The target is a restriction endonuclease from Streptomyces.

Target sequence: MSDTHVVLHDPDGRIEAKLPLDRRSHECLVKAVLAWGSDPCLRAADYHQIALQLTGAARAVAHDARAIAHRLPDRHPARALADLVLEDTERRLTTPPRGTVRCVQGRALLVRTLYERLDRLTEARPRSRPTPVRTAQGHRRLRPEPRPPRPSPLREAGPPHGNPALTAHWAKRASEALDVDETD

Starting minibinder sequence: SSEPARDLERTAEKLFRLADLGDPEAAEEALEVGEDFFKFLAPEDDEELAERIEEVLEELRRRR

Predicted structure:
Amino acid sequence: MSDTHVVLHDPDGRIEAKLPLDRRSHECLVKAVLAWGSDPCLRAADYHQIALQLTGAARAVAHDARAIAHRLPDRHPARALADLVLEDTERRLTTPPRGTVRCVQGRALLVRTLYERLDRLTEARPRSRPTPVRTAQGHRRLRPEPRPPRPSPLREAGPPHGNPALTAHWAKRASEALDVDETD
Amino acid sequence: SSEPARDLERTAEKLFRLADLGDPEAAEEALEVGEDFFKFLAPEDDEELAERIEEVLEELRRRR
């Protein structure tokens, strides 16, 4: 559900709530896009926006997958396959996303593959246990070394990494295109 | 050869090696990765690359 290392000064649960919502949003968008049976005939600008969301999703998942893979031995099979996928991901994402259905579907498959690798990596790493209550005094880690959230929106061109509201918007738009395709 | 063709051959060689480790689950996972990554690699008008992709996928299927 959440990772085993909780930031103690997350007073409104914002980090935990965001993590589950981000994956759900990515998967909804991927599922909708991959469900298209034929070209839903969206505008190129709409395809471009969907491709941007999928690109940001791919980068976010790759970041997490890379972090877990680095905890495994170089020779571990789950790491070896993930490293291959991550290397190919980096190469494919050097090309800017295009406003075409082909680019959108390709990026959706990439996100799906990255999530599959993330899950296999997560299964392969040693599980952490919750720290017992006693460590409240044991204190050697009381300084959560923060990954400071960067509250700067629009820090980079293209969509923000893991913007679940925007991803959910485009998942809905992609699903609506599927509904038209299904009207027979 | 084109850059996507080089990427295909490089990635295919790595997947073949992983599939050959002798673990049937590894061979199945290598095929699944190949199917997802190669499916849209070829431009629509590059029939040679598309044929080569299918050859690679068939070889991965044989290694399951």

All structures and binding effects described here are computed estimates that would need confirmation by experiment.

## Candidate 1: A26I + D36S

With A26I + D36S, the binder is predicted to far outperform the starting design. In its second helix, Ala26 has no steady target contact, whereas Ile26 rests against target Pro77. Ser36 keeps the hydrogen bond from Asp36 to target Thr113, giving up a salt bridge to Arg112 but removing a negative charge near Glu116. Added nonpolar contact and reduced repulsion may both contribute, and both mutations are carried forward.

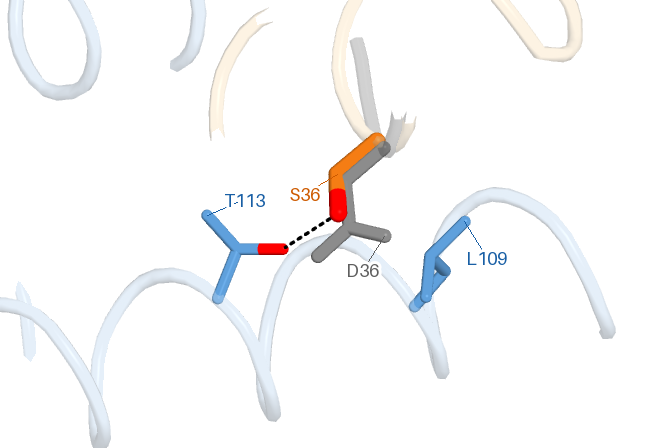
D36S beside target Leu109 and Thr113, with the old binder laid onto the new pose (old side chain gray, new one orange, target residues blue). Throughout, dashed lines are the polar contacts of just the one model drawn; only those that persist from model to model count as bonds in the text.

## Candidate 2: L15G + L18V

L15G + L18V is evaluated for its effect on binding, and the prediction is strongly unfavorable. In the binder's first helix, Leu15 normally meets target Leu84, and Leu18 meets Ala80 and Leu81. The mutant cannot be placed reliably on the target. Shortening both side chains probably strips away hydrophobic contact, and glycine may also destabilize the helix. Both leucines stay.

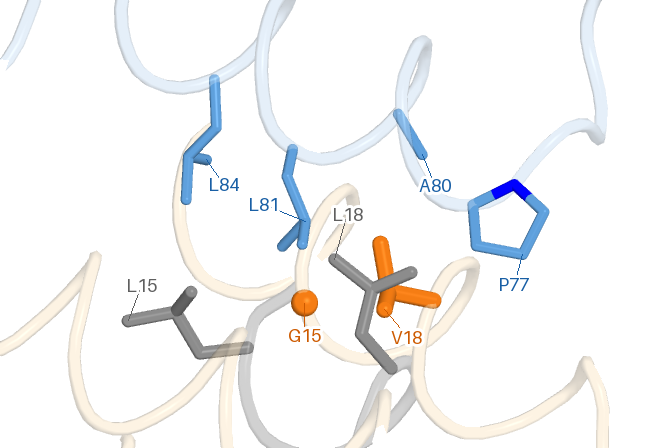
L15G + L18V with target Pro77, Ala80, Leu81 and Leu84.

## Candidate 3: L15Y + L18Y

Where L15Y + L18Y is made, predicted affinity falls steeply. Binder Tyr15 keeps target Leu84, adds Leu81 and hydrogen-bonds to Asp88, while Tyr18 keeps Ala80 and trades Leu81 for Leu84. However, binder Val33, Ser36 and Lys39 lose their respective interactions with target Val85, Thr113 and Leu109. The bulky rings may keep the second helix from seating, and neither is adopted.

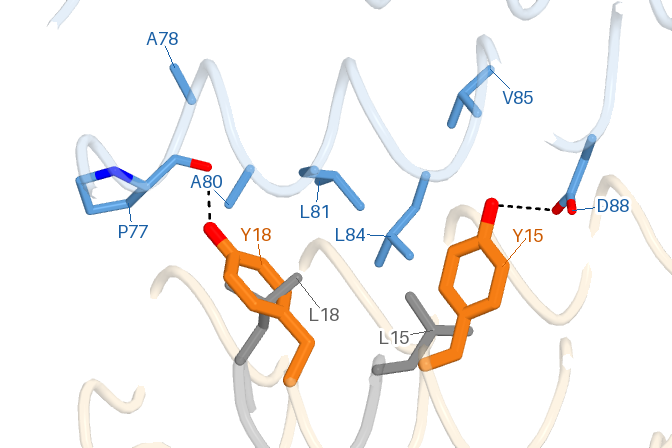
L15Y + L18Y among target residues including Ala80, Leu81, Leu84 and Asp88.

## Candidate 4: R10M + S36H

If R10M + S36H is introduced, the target is expected to find the binder an essentially unchanged partner. In the first helix, Met10 removes a positive charge near target Arg91 but makes no lasting contact. Binder His36 retains the hydrogen bond to target Thr113, adds one to Glu116 and touches Leu109. These apparent gains bring no clear advantage, so Arg10 and Ser36 remain.

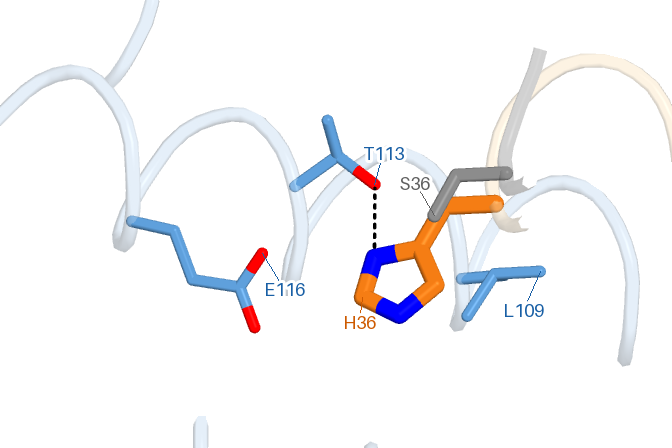
S36H with target Leu109, Thr113 and Glu116.

## Candidate 5: D7I

The D7I candidate far outperforms the best design so far in predicted binding. Asp7, early in the binder's first helix, forms a salt bridge with target Arg91. Ile7 instead packs against that arginine, and the like-charge pairing of binder Arg10 with Arg91 disappears. Arginine has a hydrocarbon stem as well as a charged tip, and nonpolar contact with it may be worth more than an exposed ion pair. D7I is carried forward.

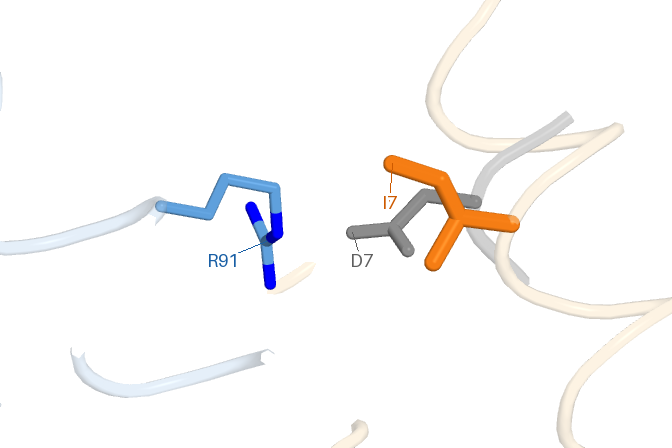
D7I beside target Arg91.

## Candidate 6: E29F

Assessed for its effect on binding, E29F is computed to be highly unfavorable. Glu29, in the binder's second helix, forms a salt bridge with target Arg117 and lies against Leu81 and Arg120. With phenylalanine, no dependable binding pose emerges. A plausible reading is that the rigid ring fits poorly and leaves Arg117 without a polar partner. Glu29 is retained.

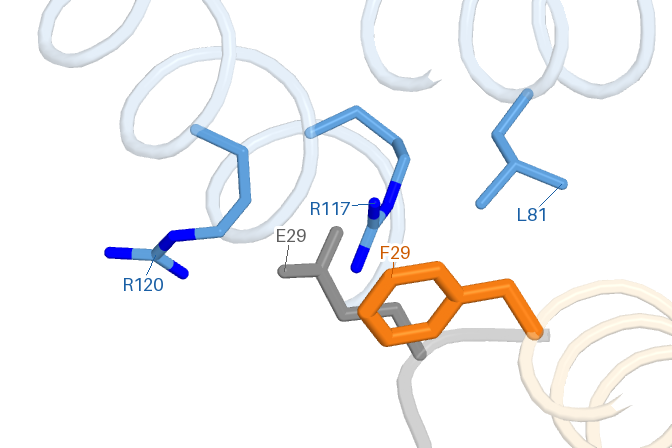
E29F with target Leu81, Arg117 and Arg120.

## Candidate 7: L15F

Where L15F is made, the binder's modelled affinity is about preserved. Phe15 contacts target Leu84 as leucine does. Elsewhere, binder Phe40 exchanges target Gln105 for Arg92, and binder Lys39 leaves Leu109. Position 15 thus appears to tolerate a ring, suggesting that the tyrosine pair suffers from the extra hydroxyl or from the change at position 18. Leu15 stays.

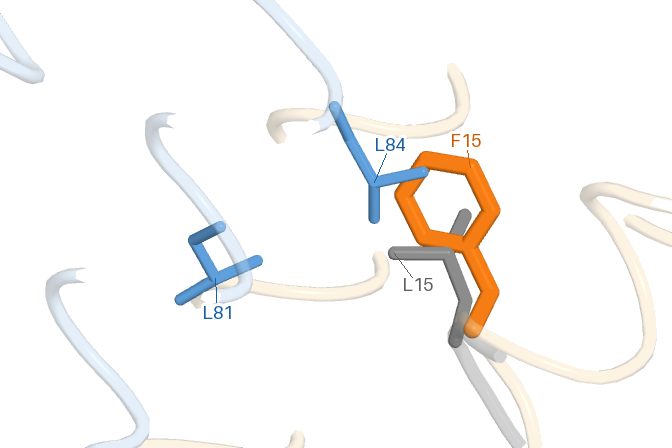
L15F beside target Leu81 and Leu84.

## Candidate 8: V33I + E59S

If V33I + E59S is engineered in, the binder is predicted to be a looser partner. In its second helix, Ile33 meets target Leu81, Val85 and Arg117, just as valine does. Position 59, in the third helix, has no steady target contact before or after. Binder Leu18 and Leu21 lose touch with target Pro77, and Glu29 with Arg120, suggesting a shift that cannot be assigned to either mutation alone. Neither is kept.

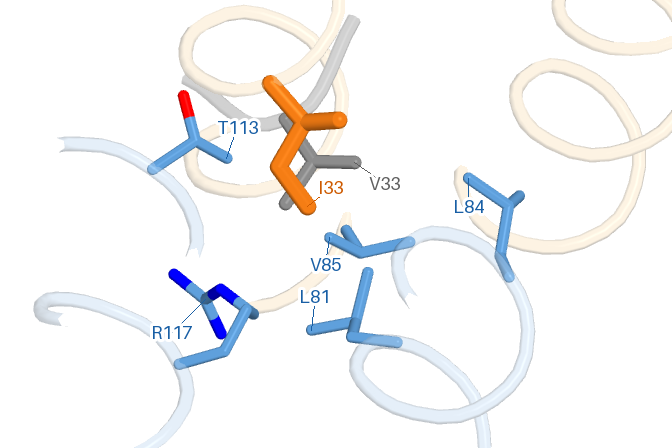
V33I with target Leu81, Leu84, Val85, Thr113 and Arg117.

## Candidate 9: L18W + K39W

With L18W + K39W, computed binding falls far short of the best design so far. Binder Trp18 keeps target Pro77 and Ala80 but loses Leu81. At the end of the second helix, Lys39 lies against target Leu109, whereas Trp39 only grazes Arg102. Binder Leu21 and Phe40 also lose contacts, although Phe40 gains target Arg92 and Glu32 pairs with Arg117. Tryptophan may be too large at one or both sites, and the pair is dropped.

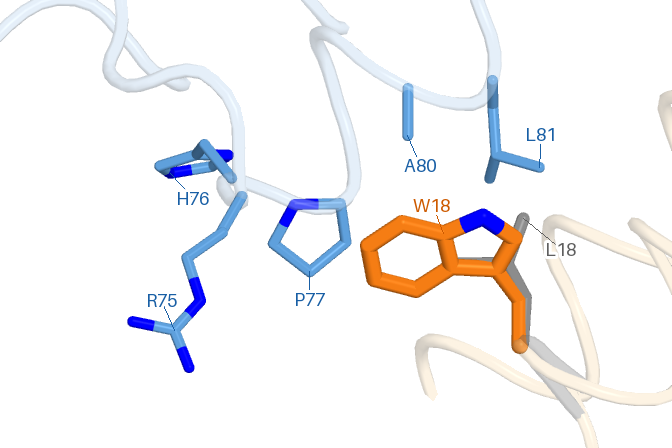
L18W near target Pro77, Ala80 and Leu81, with the old binder laid onto the new pose.

## Candidate 10: E44D

E44D is evaluated for its effect on binding, and the prediction is neutral. Glu44, in the loop after the binder's second helix, both leans on target Arg102 and forms a salt bridge with it. The shorter aspartate keeps only the salt bridge, so the packing appears dispensable. Glu44 remains.

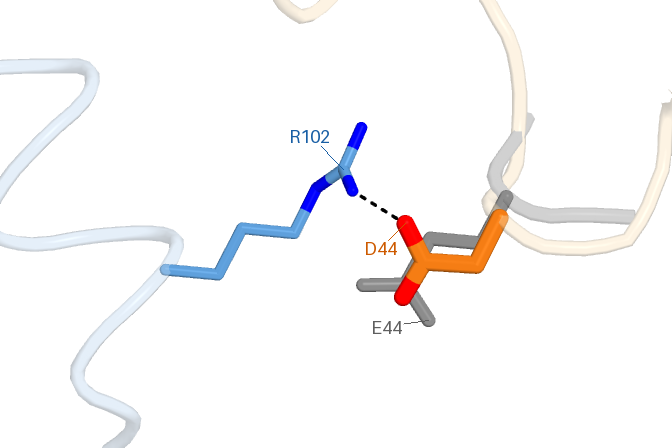
E44D beside target Arg102.

## Candidate 11: G34A

Where G34A is made, expected affinity holds roughly steady. Neither glycine nor alanine at this position in the binder's second helix makes a persistent target contact. Alanine generally favors a helix more than glycine does, but any such benefit does not register here, and Gly34 stays.

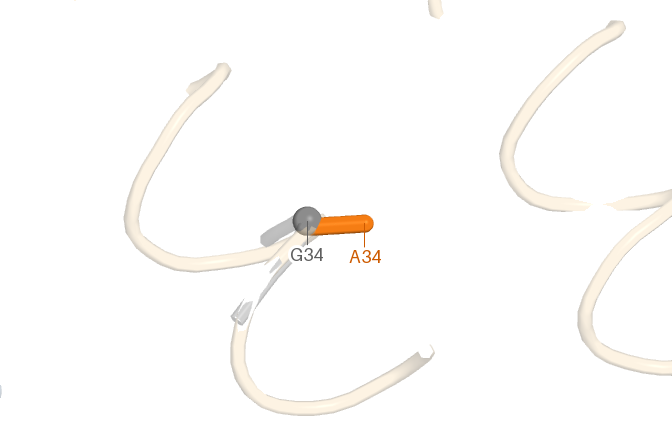
G34A, with no target residue close enough to be drawn.

## Candidate 12: F37I

If F37I is built into the binder, the target is predicted to find it a tighter partner. In the best design so far, Phe37 on the second helix contacts target Asp88. Ile37 keeps that contact and also reaches Leu84. The compact, branched side chain may fit better against this leucine, which binder Leu15 also engages. F37I is carried forward.

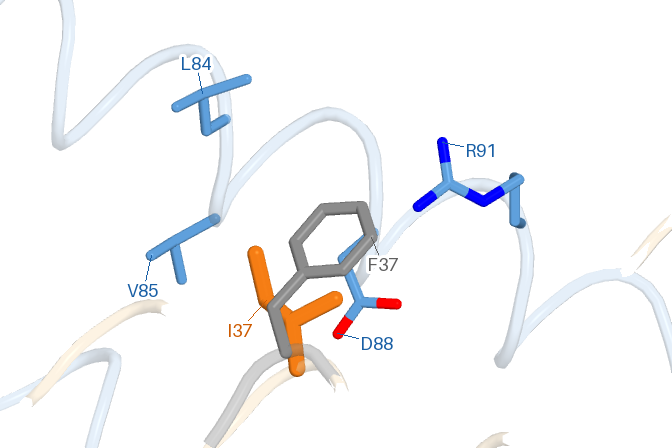
F37I with target Leu84, Val85, Asp88 and Arg91.

## Candidate 13: V33I

On its own, V33I roughly matches the best design so far in modelled binding. Ile33 preserves the contacts with target Leu81, Val85 and Arg117, and binder Ile26 gains one with Leu81. This hints that E59S contributes to the loss in candidate 8, although the comparison is imperfect because F37I is now present. Val33 is retained.

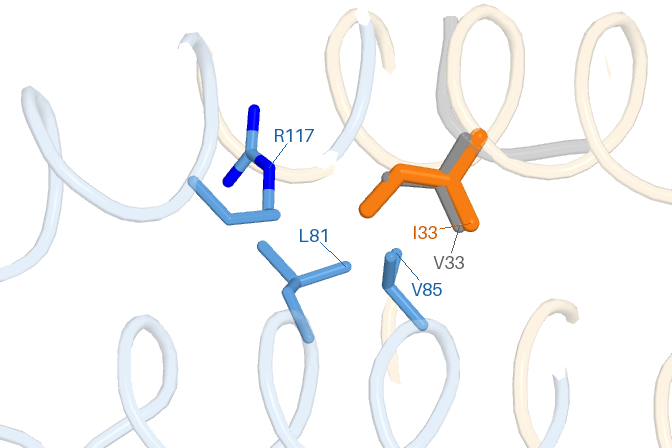
V33I beside target Leu81, Val85 and Arg117.

## Candidate 14: I7L

When I7L is assessed, its computed effect on binding is neutral. Binder Leu7 lies against target Arg91 as isoleucine does. The two side chains share a size and differ in branching, so nonpolar character seems to matter more here than exact shape. Ile7 stays.

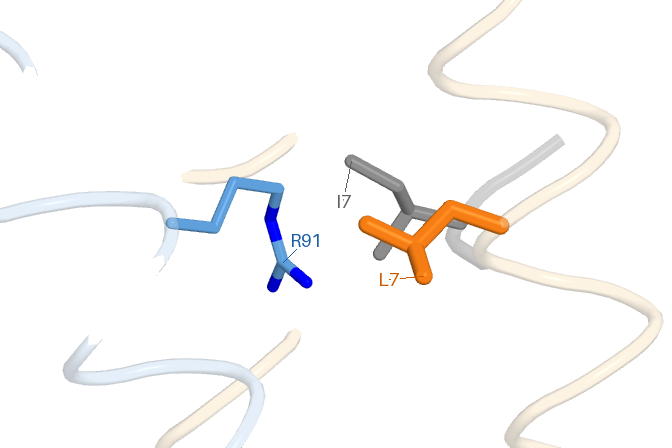
I7L next to target Arg91.

## Candidate 15: E44P

Where E44P is made, predicted affinity is largely preserved. Proline in the binder's loop gives up both the salt bridge and the packing with target Arg102 and finds no stable replacement. Together with E44D, this suggests that the side chain at position 44 contributes little. The mutation is not adopted.

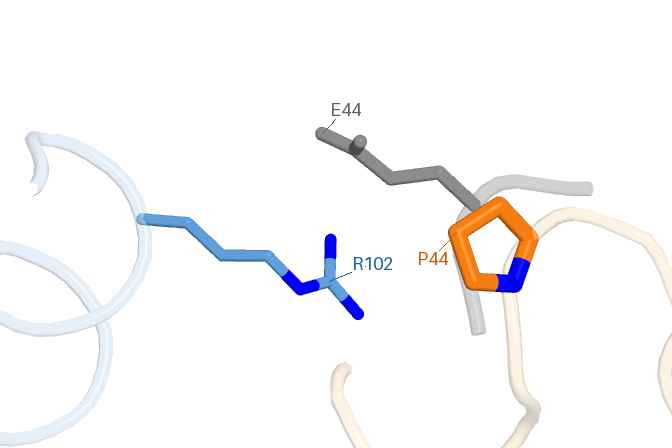
E44P with target Arg102.

## Candidate 16: L21I + E29Q

If L21I + E29Q is introduced, the binder is expected to remain a comparable partner. Ile21, in its first helix, keeps leucine's contact with target Pro77. Gln29 still lies against target Leu81 and Arg120 and replaces the salt bridge to Arg117 with a hydrogen bond, while binder Glu32 gains a salt bridge to that arginine. A neutral polar residue may therefore suffice at position 29, perhaps helped by Glu32. Neither mutation is kept.

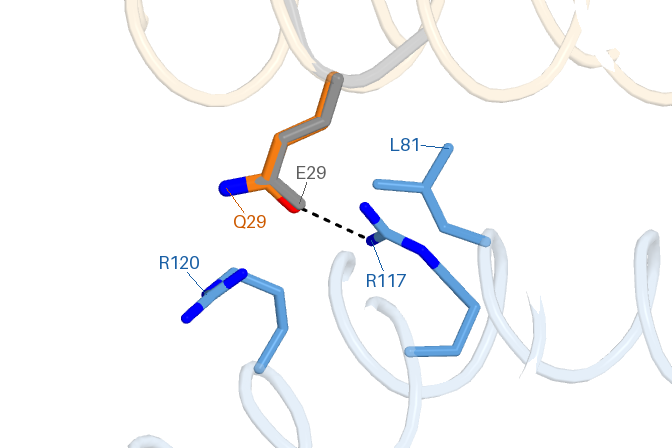
E29Q with target Leu81, Arg117 and Arg120.

## Candidate 17: V33M

The V33M candidate is predicted to bind about as well as the best design so far. Met33 keeps valine's contacts and extends to target Leu84 and Thr113. Binder Lys14 gains a salt bridge with target Glu87, while Glu29 loses contact with Arg120. The wider reach brings no clear gain, possibly because ordering a flexible side chain has a cost. Val33 remains.

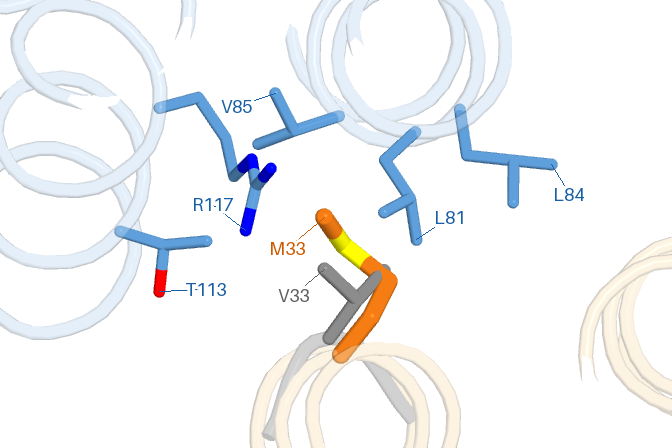
V33M among target Leu81, Leu84, Val85, Thr113 and Arg117.

## The resulting design

The best design overall is candidate 12, which carries D7I + A26I + D36S + F37I. It is predicted to bind far better than the starting design, and its interface is modelled with confidence.

Final sequence: SSEPARILERTAEKLFRLADLGDPEIAEEALEVGESIFKFLAPEDDEELAERIEEVLEELRRRR

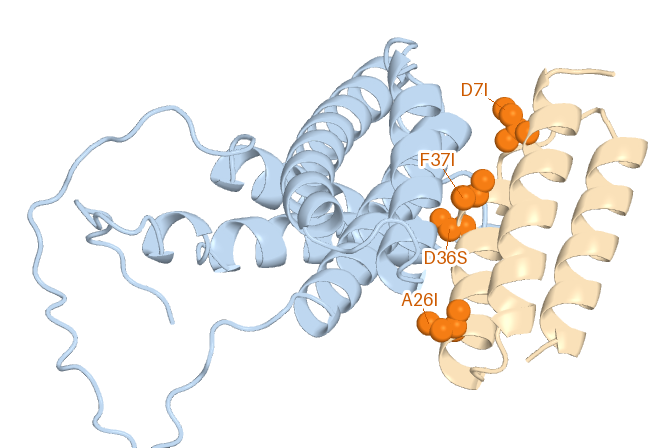
The whole final complex, with the target pale blue, the binder pale orange and the side chains that differ from the start as orange spheres.

The predictions favor medium-sized aliphatic side chains along the target helix bearing Pro77, Ala80, Leu81, Leu84 and Val85. Binder Leu15, Leu18, Leu21, Ile26, Val33 and Ile37 cover this surface, and isoleucine or leucine at position 7 extends the packing to target Arg91. Phenylalanine at position 15 and isoleucine or methionine at 33 are tolerated without clear benefit.

Beside this patch, the predictions favor polar partners: glutamate or glutamine at binder position 29 for target Arg117, and a hydrogen-bonding residue such as serine or histidine at 36 for Thr113. Binder Lys39 and Phe40 cover target Leu109, and backbone hydrogen bonds link binder Phe40 and Ala42 to Arg102, while the side chain at 44 appears optional.

The changes to avoid, on these predictions, are shrinking binder positions 15 and 18 together, placing large aromatics at 18 along with 15 or 39, putting phenylalanine at 29 and, less severely, combining V33I with E59S.